The target is the HigA family addiction module antitoxin from Enterococcus.

Target sequence: MANKNGYDIEMSYVVAPGETLKEVAEELGLSHKDLAERLGITPKTISKIVNGTAPITPETALKLERVLGISSNFWNQLELNYRENLTEARVLQGTYSK

Starting nanobody, numbered sequentially along the chain: QWQLVESGGGLVQAGGSLRLSCTASGFTISNKIMGWYRQTAGNEREWVAFIYSSGRTFYADSVKGRFTISRDNAKNTVYLQMNSLKPEDTAVYYCATQARDPDDPDAVRTYWGQGTPVTVSS

All structures and effects on binding described here are computed rather than measured.

## Variant 1

Problem: Categorise the binder mutations Phe50 to Leu and Gln98 to Phe, taken together: affinity-enhancing, affinity-reducing or affinity-neutral?

Solution: Predicted to be affinity-reducing. The starting design remains the reference, the best design so far, on which each variant is built. Its Phe50, in CDR2, rests against target Ile70 and Phe74, while its Gln98, in CDR3, also meets Ile70. The variant cannot be placed reliably on the target, so its contacts are unknown.

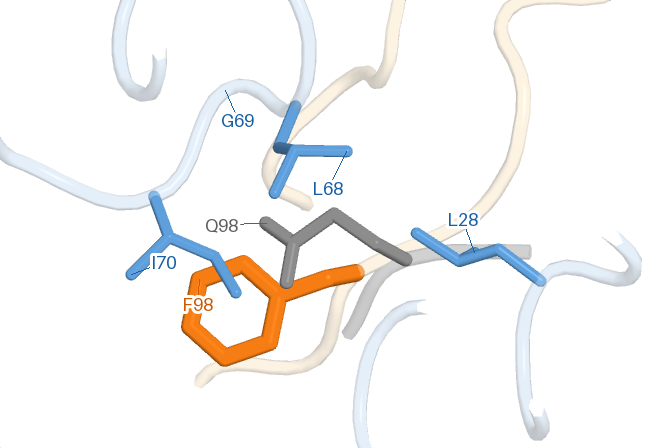
Gln98 to Phe, with the old side chain gray, the new one orange, and target Leu28, Leu68 and Ile70 blue. The close-ups each come from a single predicted structure, whose polar contacts are dashed; the text goes by what most predictions agree on, which may be fewer bonds.

## Variant 2

Problem: Does binding get worse or better with Asn31 to Tyr and Gln98 to Ile?

Solution: Worse, the prediction says. Binder Asn31, in CDR1, only grazes target Glu27, whereas Gln98 lies against target Ile70. No dependable complex emerges. Two hydrophobic replacements for Gln98 have now lost, hinting that a nonpolar neighbour is not reason enough to remove a polar residue, though neither was tested alone.

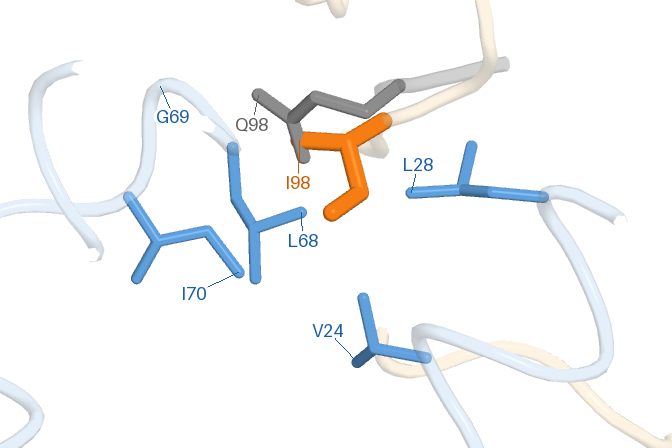
Gln98 to Ile, near target Val24, Leu28, Leu68 and Ile70.

## Variant 3

Problem: Would Phe58 to Gly with Val108 to Leu count as affinity-maturing?

Solution: No, predicted affinity erodes sharply. In the reference, Phe58 of CDR2 covers target Phe74 and Leu78, and Val108 of CDR3 sits against target Leu28 and Leu68. Glycine removes a side chain and leucine reshapes one, so both hydrophobic patches may suffer, but the variant's position is too uncertain to tell.

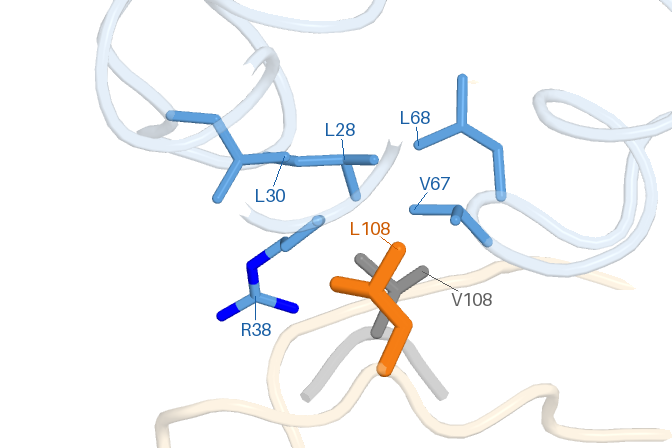
Val108 to Leu, beside target Leu28, Val67 and Leu68.

## Variant 4

Problem: Consider Arg56 to Ser with Arg100 to Gln. Does the pair raise, lower or preserve binding?

Solution: It greatly lowers predicted binding. Arg56, in CDR2, merely brushes target Val15. Arg100, in CDR3, hydrogen-bonds to the backbone of target Leu28 and Gly29 and lies along Leu28 and Leu30. The shorter glutamine may not reproduce that grip, although there is no trustworthy structure to check.

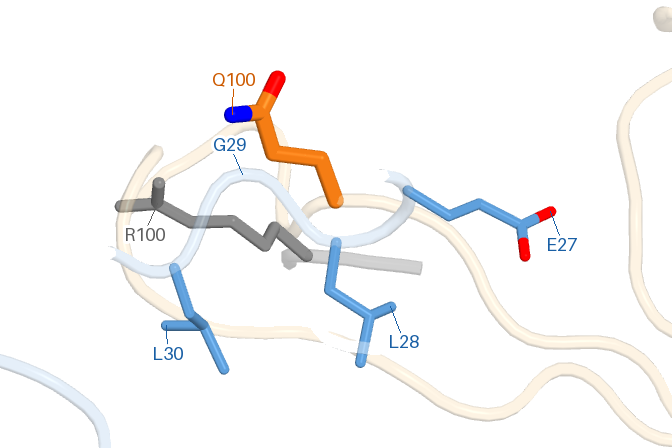
Arg100 to Gln, overlaid on the reference pose near target Leu28, Gly29 and Leu30.

## Variant 5

Problem: Do Ser53 to Gly, Ala99 to Arg and Val108 to Ile together damage binding?

Solution: They don't; predicted binding improves greatly, and this variant becomes the reference. Ile108 keeps valine's contacts with target Leu28 and Leu68, and its extra carbon extends the packing to Val67. Before and after, binder position 53 has no steady contact and position 99 hardly reaches target Leu28.

Elsewhere, binder Phe58 gains target Gln77 and Asn81, and the Pro105 backbone hydrogen-bonds to target Arg38, while Arg100 lets go of target Leu28. Fuller hydrophobic packing is a plausible explanation, but the three mutations cannot be separated.

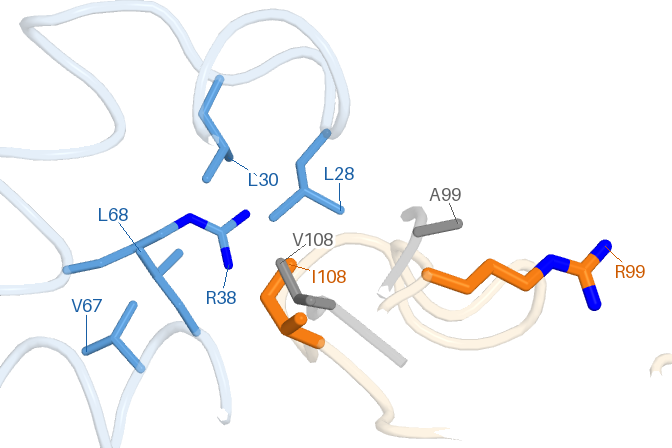
Val108 to Ile and Ala99 to Arg, with target Leu28, Arg38, Val67 and Leu68.

## Variant 6

Problem: Put plainly, do Lys32 to Asp, Phe58 to Tyr and Arg100 to Gln help or harm binding?

Solution: They harm predicted binding badly. Lys32, in CDR1, forms a salt bridge with target Glu27, which the negatively charged Asp32 scarcely touches. Gln100 loses arginine's hydrogen bond to the target Gly29 backbone. Tyr58 gains a hydrogen bond to target Thr20 but gives up Gln77 and Asn81, and binder Tyr52 loses its own bond to that threonine. The gains apparently fall short of the losses.

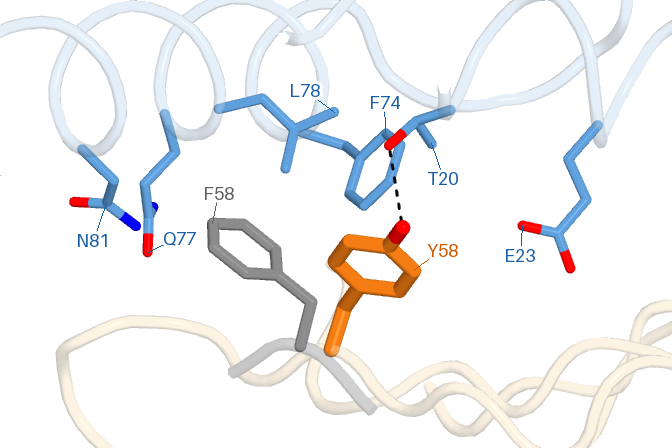
Phe58 to Tyr, among target Thr20, Phe74, Gln77, Leu78 and Asn81.

## Variant 7

Problem: Is the combination of Ile33 to Val, Ser54 to Glu and Arg100 to Lys affinity-enhancing, affinity-reducing or affinity-neutral?

Solution: Strongly affinity-reducing, by prediction. Binder Ile33 nestles against target Glu23, Val24 and Glu27, and Ser54 sits at the edge of target Glu23. With no reliable pose, the causes are conjecture: valine may thin the packing, glutamate may repel the acidic helix, and lysine offers fewer hydrogen-bonding options than arginine.

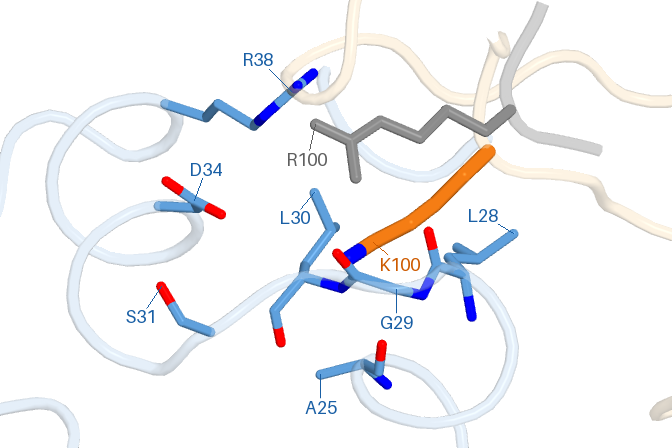
Arg100 to Lys, overlaid on the reference pose near target Gly29, Asp34 and Arg38.

## Variant 8

Problem: Is binding better or worse with Ser54 to Ile, Arg56 to Ile and Phe58 to Val?

Solution: It is expected to be much worse. In the current reference, Arg56 forms a salt bridge with target Glu23, which isoleucine cannot do. The variant puts two nonpolar residues near that charge and removes the ring that meets target Phe74 and Leu78. Either change could matter, and the binding arrangement remains unresolved.

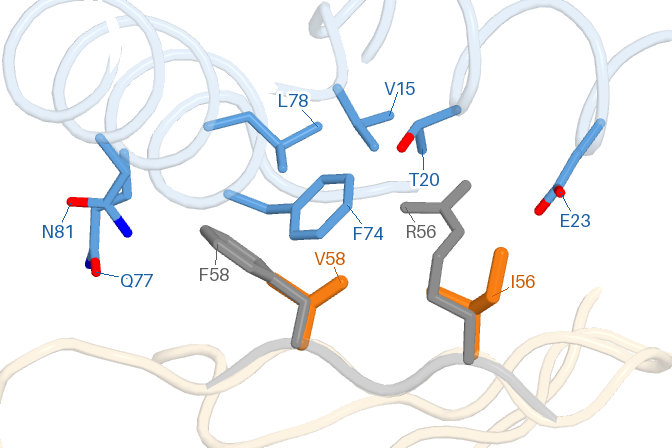
Phe58 to Val and Arg56 to Ile, overlaid on the reference pose by target Glu23, Phe74 and Leu78.

## Variant 9

Problem: Would Phe50 to Asp, Arg100 to Leu and Ile108 to Phe mature affinity?

Solution: No, computed affinity falls steeply, and no convincing complex forms. Judging from the reference, aspartate would bring a charge against nonpolar target Ile70 and Phe74. Leucine's side chain cannot hydrogen-bond to target Gly29, and phenylalanine may crowd target Leu28, Val67 and Leu68.

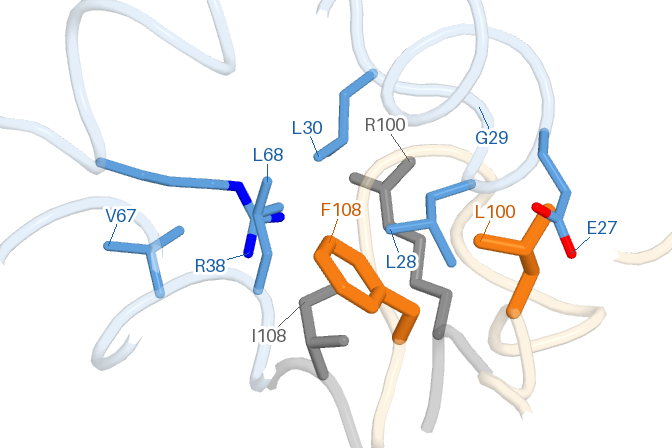
Ile108 to Phe and Arg100 to Leu, overlaid on the reference pose by target Leu28, Gly29, Val67 and Leu68.

## Variant 10

Problem: Consider Phe50 to His with Asp106 to Glu. Is binding raised, lowered or preserved?

Solution: Lowered, as modelled. His50 still meets target Phe74 but loses Ile70, and binder Tyr52 trades its hydrogen bond to target Thr20 for packing against Val24 and Phe74. In CDR3, Glu106 keeps both the backbone hydrogen bond and the salt bridge to target Arg38. That makes the smaller, more polar ring the likelier cause.

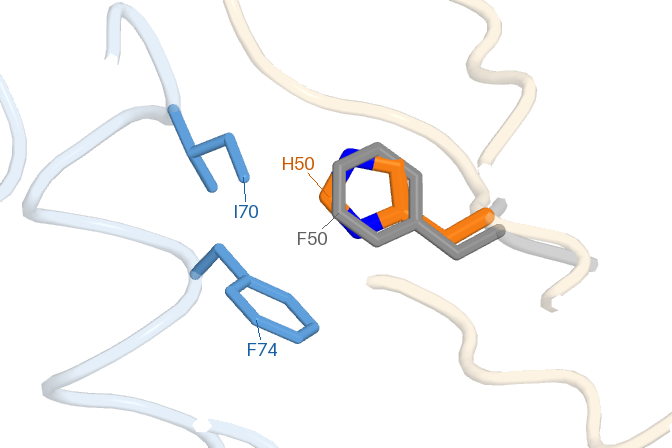
Phe50 to His, beside target Ile70 and Phe74.

## Variant 11

Problem: Does Phe58 to Met with Asp106 to Lys damage binding?

Solution: It does; predicted binding suffers. Met58 holds target Phe74 and Leu78 but drops Gln77 and Asn81. Lys106 retains the backbone hydrogen bond to target Arg38, which needs no particular side chain, but reversing the charge removes the salt bridge. Both losses may contribute.

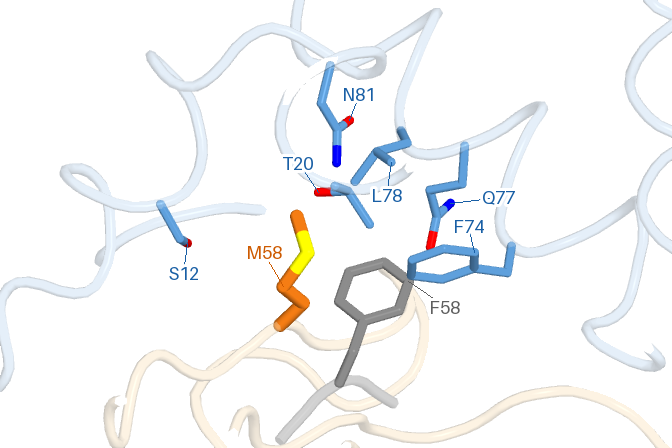
Phe58 to Met, with target Phe74, Gln77, Leu78 and Asn81.

## Variant 12

Problem: Do Asn31 to Arg and Arg100 to Gln help or harm?

Solution: They severely harm predicted binding, leaving no credible pose. An arginine at binder position 31 might seem suited to nearby target Glu27, but no benefit shows. All three variants carrying Gln100 have fallen far behind with different partner mutations, which suggests that Arg100 and its bond to target Gly29 matter.

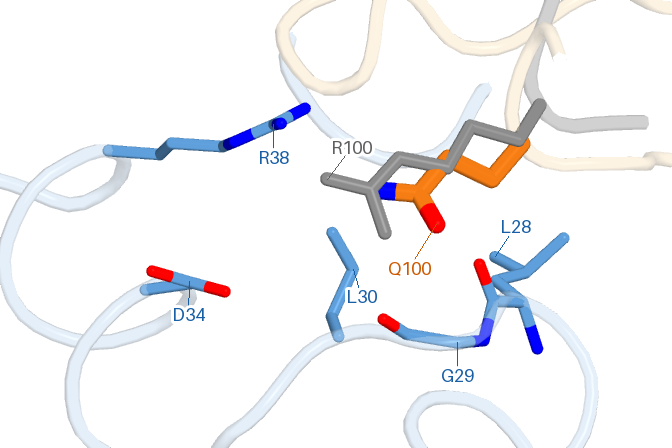
Arg100 to Gln, near target Leu28, Gly29, Leu30 and Arg38.

## Variant 13

Problem: How would you categorise Phe50 to Tyr, Phe58 to Ser and Arg100 to Tyr: enhancing, reducing or neutral for affinity?

Solution: Heavily affinity-reducing in the prediction. Both binder phenylalanines normally press against target Phe74, and both become more polar, while the arginine that reaches target Gly29 becomes a rigid ring. The variant's placement is uncertain, so contacts cannot show which mutation costs most.

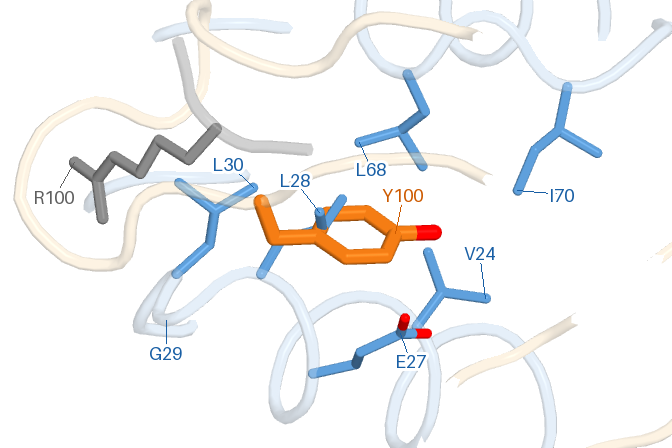
Arg100 to Tyr, overlaid on the reference pose near target Leu28, Gly29 and Leu30.

## Variant 14

Problem: Does binding get worse or better with Tyr52 to Leu and Phe58 to Thr?

Solution: Much better, according to the prediction, and both CDR2 mutations pass into the new reference. Leu52 gives up tyrosine's hydrogen bond to target Thr20 but packs against both Thr20 and Glu23. Thr58, though small, retains target Phe74, Gln77 and Leu78, losing only Asn81.

The binder's Gly53 backbone now hydrogen-bonds to target Glu23, and framework Trp47 gains target Ser71 and Asn73, while binder Ile33 and Asp61 shed some contacts. Replacing two bulky rings may let the surrounding surface settle more closely, though neither mutation is tested alone.

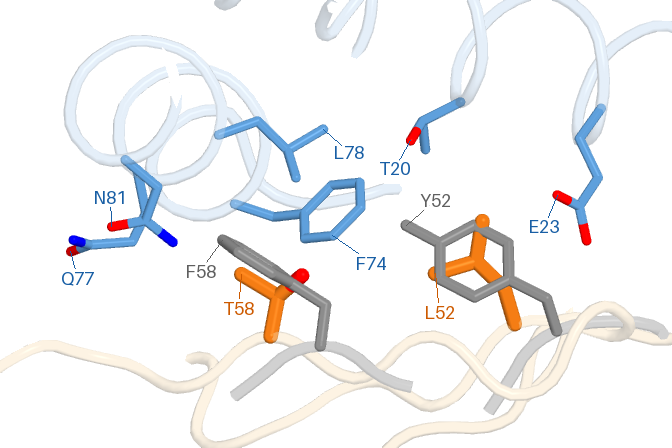
Phe58 to Thr and Tyr52 to Leu, with target Thr20, Glu23, Phe74, Gln77 and Leu78.

## Variant 15

Problem: Are Phe50 to Gly, Arg100 to Tyr and Ile108 to Leu an affinity-maturing set?

Solution: No, they erode predicted affinity by a wide margin. Glycine removes the ring facing target Ile70 and Phe74, tyrosine replaces the partner of target Gly29, and leucine shifts the branching beside target Leu28 and Leu68. Any of these could hurt, and no well-defined complex is available to distinguish them.

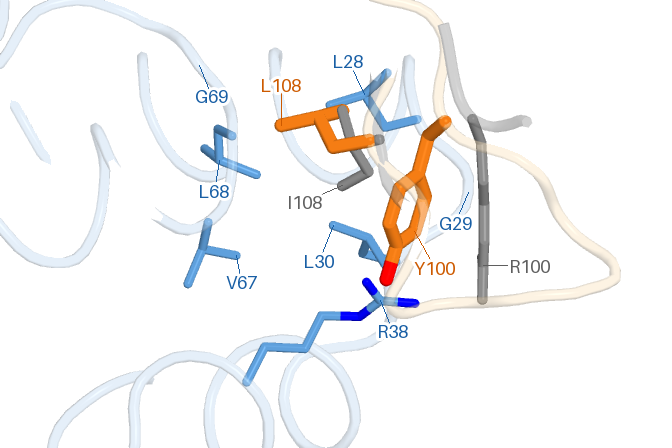
Arg100 to Tyr and Ile108 to Leu, overlaid on the reference pose by target Leu28, Gly29 and Leu68.

## Variant 16

Problem: Take Thr58 to Ile, Tyr59 to Arg and Thr110 to Ser. Do they raise, lower or preserve binding?

Solution: They lower computed binding. Ile58 keeps target Phe74 and Leu78 but exchanges Gln77 for Thr20. Arg59 loses tyrosine's faint touch on target Gln77, and binder position 110 stays marginal. Binder Leu52 leaves target Thr20 and Gly53 loses its bond to target Glu23, suggesting a CDR2 disturbance that new framework hydrogen bonds do not offset.

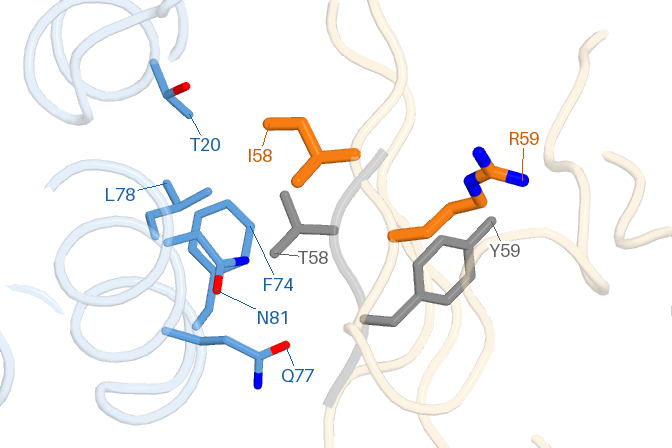
Thr58 to Ile and Tyr59 to Arg, near target Thr20, Phe74, Gln77 and Leu78.

## Variant 17

Problem: Is binding damaged by Ser54 to Asp with Arg56 to Lys?

Solution: It is; modelled binding weakens. In the reference, Ser54 hydrogen-bonds to target Glu23, while Arg56 forms a salt bridge with that glutamate and a hydrogen bond to target Thr20. Asp54 instead sets one negative charge beside another, and Lys56 hardly reaches the glutamate. Keeping a positive charge at position 56 appears insufficient to save this network.

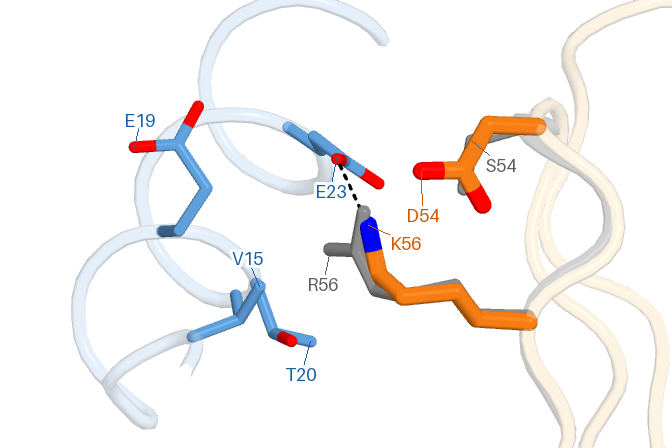
Arg56 to Lys and Ser54 to Asp, with target Glu19, Thr20 and Glu23.

## Variant 18

Problem: In plain terms, do Thr58 to Leu and Arg100 to Lys help or harm binding?

Solution: They harm predicted binding, so the reference stands. Lys100 preserves the hydrogen bond to the target Gly29 backbone and adds packing against Leu30. Leu58 keeps target Phe74 and Leu78 but loses Gln77, and binder Trp47 comes away from target Ser71 and Asn73. The cost may therefore lie around position 58, though lysine cannot be cleared.

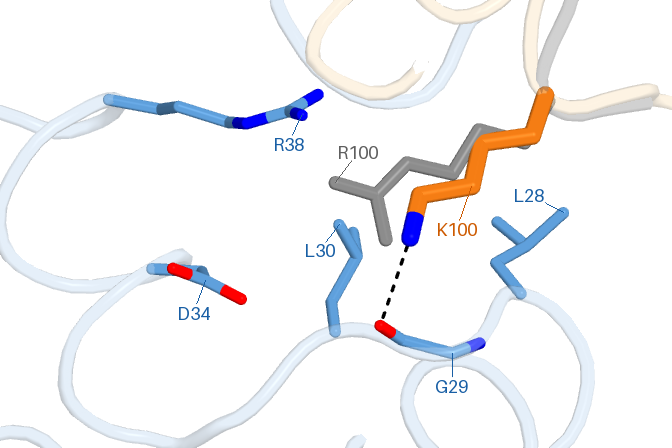
Arg100 to Lys, beside target Gly29, Leu30 and Arg38.

## What the predictions favor

The best design is variant 14, with predicted binding far better than the start. It carries Tyr52 to Leu, Ser53 to Gly, Phe58 to Thr, Ala99 to Arg and Val108 to Ile.

Final sequence: QWQLVESGGGLVQAGGSLRLSCTASGFTISNKIMGWYRQTAGNEREWVAFILGSGRTTYADSVKGRFTISRDNAKNTVYLQMNSLKPEDTAVYYCATQRRDPDDPDAIRTYWGQGTPVTVSS

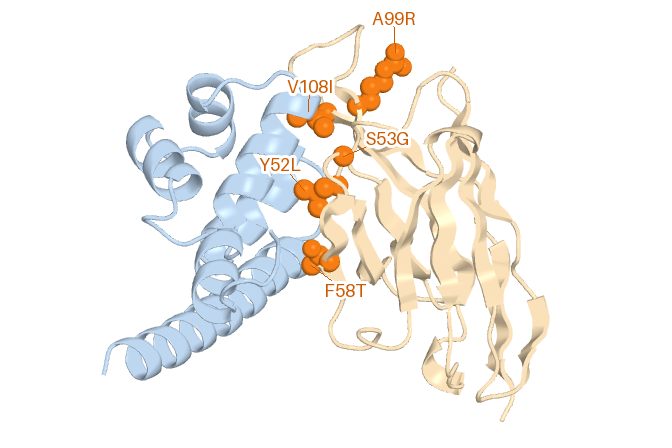
The whole final complex, with the target pale blue, the binder pale orange and side chains that differ from the start as orange spheres.

Because mutations always came in groups, preferences at single positions are inferences. On the target's hydrophobic surface, the predictions favor fit over bulk: Phe50 and Gln98 against target Ile70, Ile108 against target Leu28 and Leu68, and Trp47 across target Ser71, Asn73, Phe74 and Gln77. They also favor Leu52 paired with the compact Thr58, whereas every other replacement at position 58, small or large, belongs to a losing variant.

Around that core, they favor complementary polar groups: Lys32 for target Glu27, Ser54 and Arg56 for target Glu23, and Arg100 for the target Gly29 backbone, despite the like charge of target Arg38 nearby. The backbones of binder Pro105 and Asp106 hold that target arginine.

The predictions discourage acidic residues at binder positions 32 and 54, a positive charge at 106, smaller or more polar residues at 50, leucine or phenylalanine at 108, and giving up the arginine at either 56 or 100.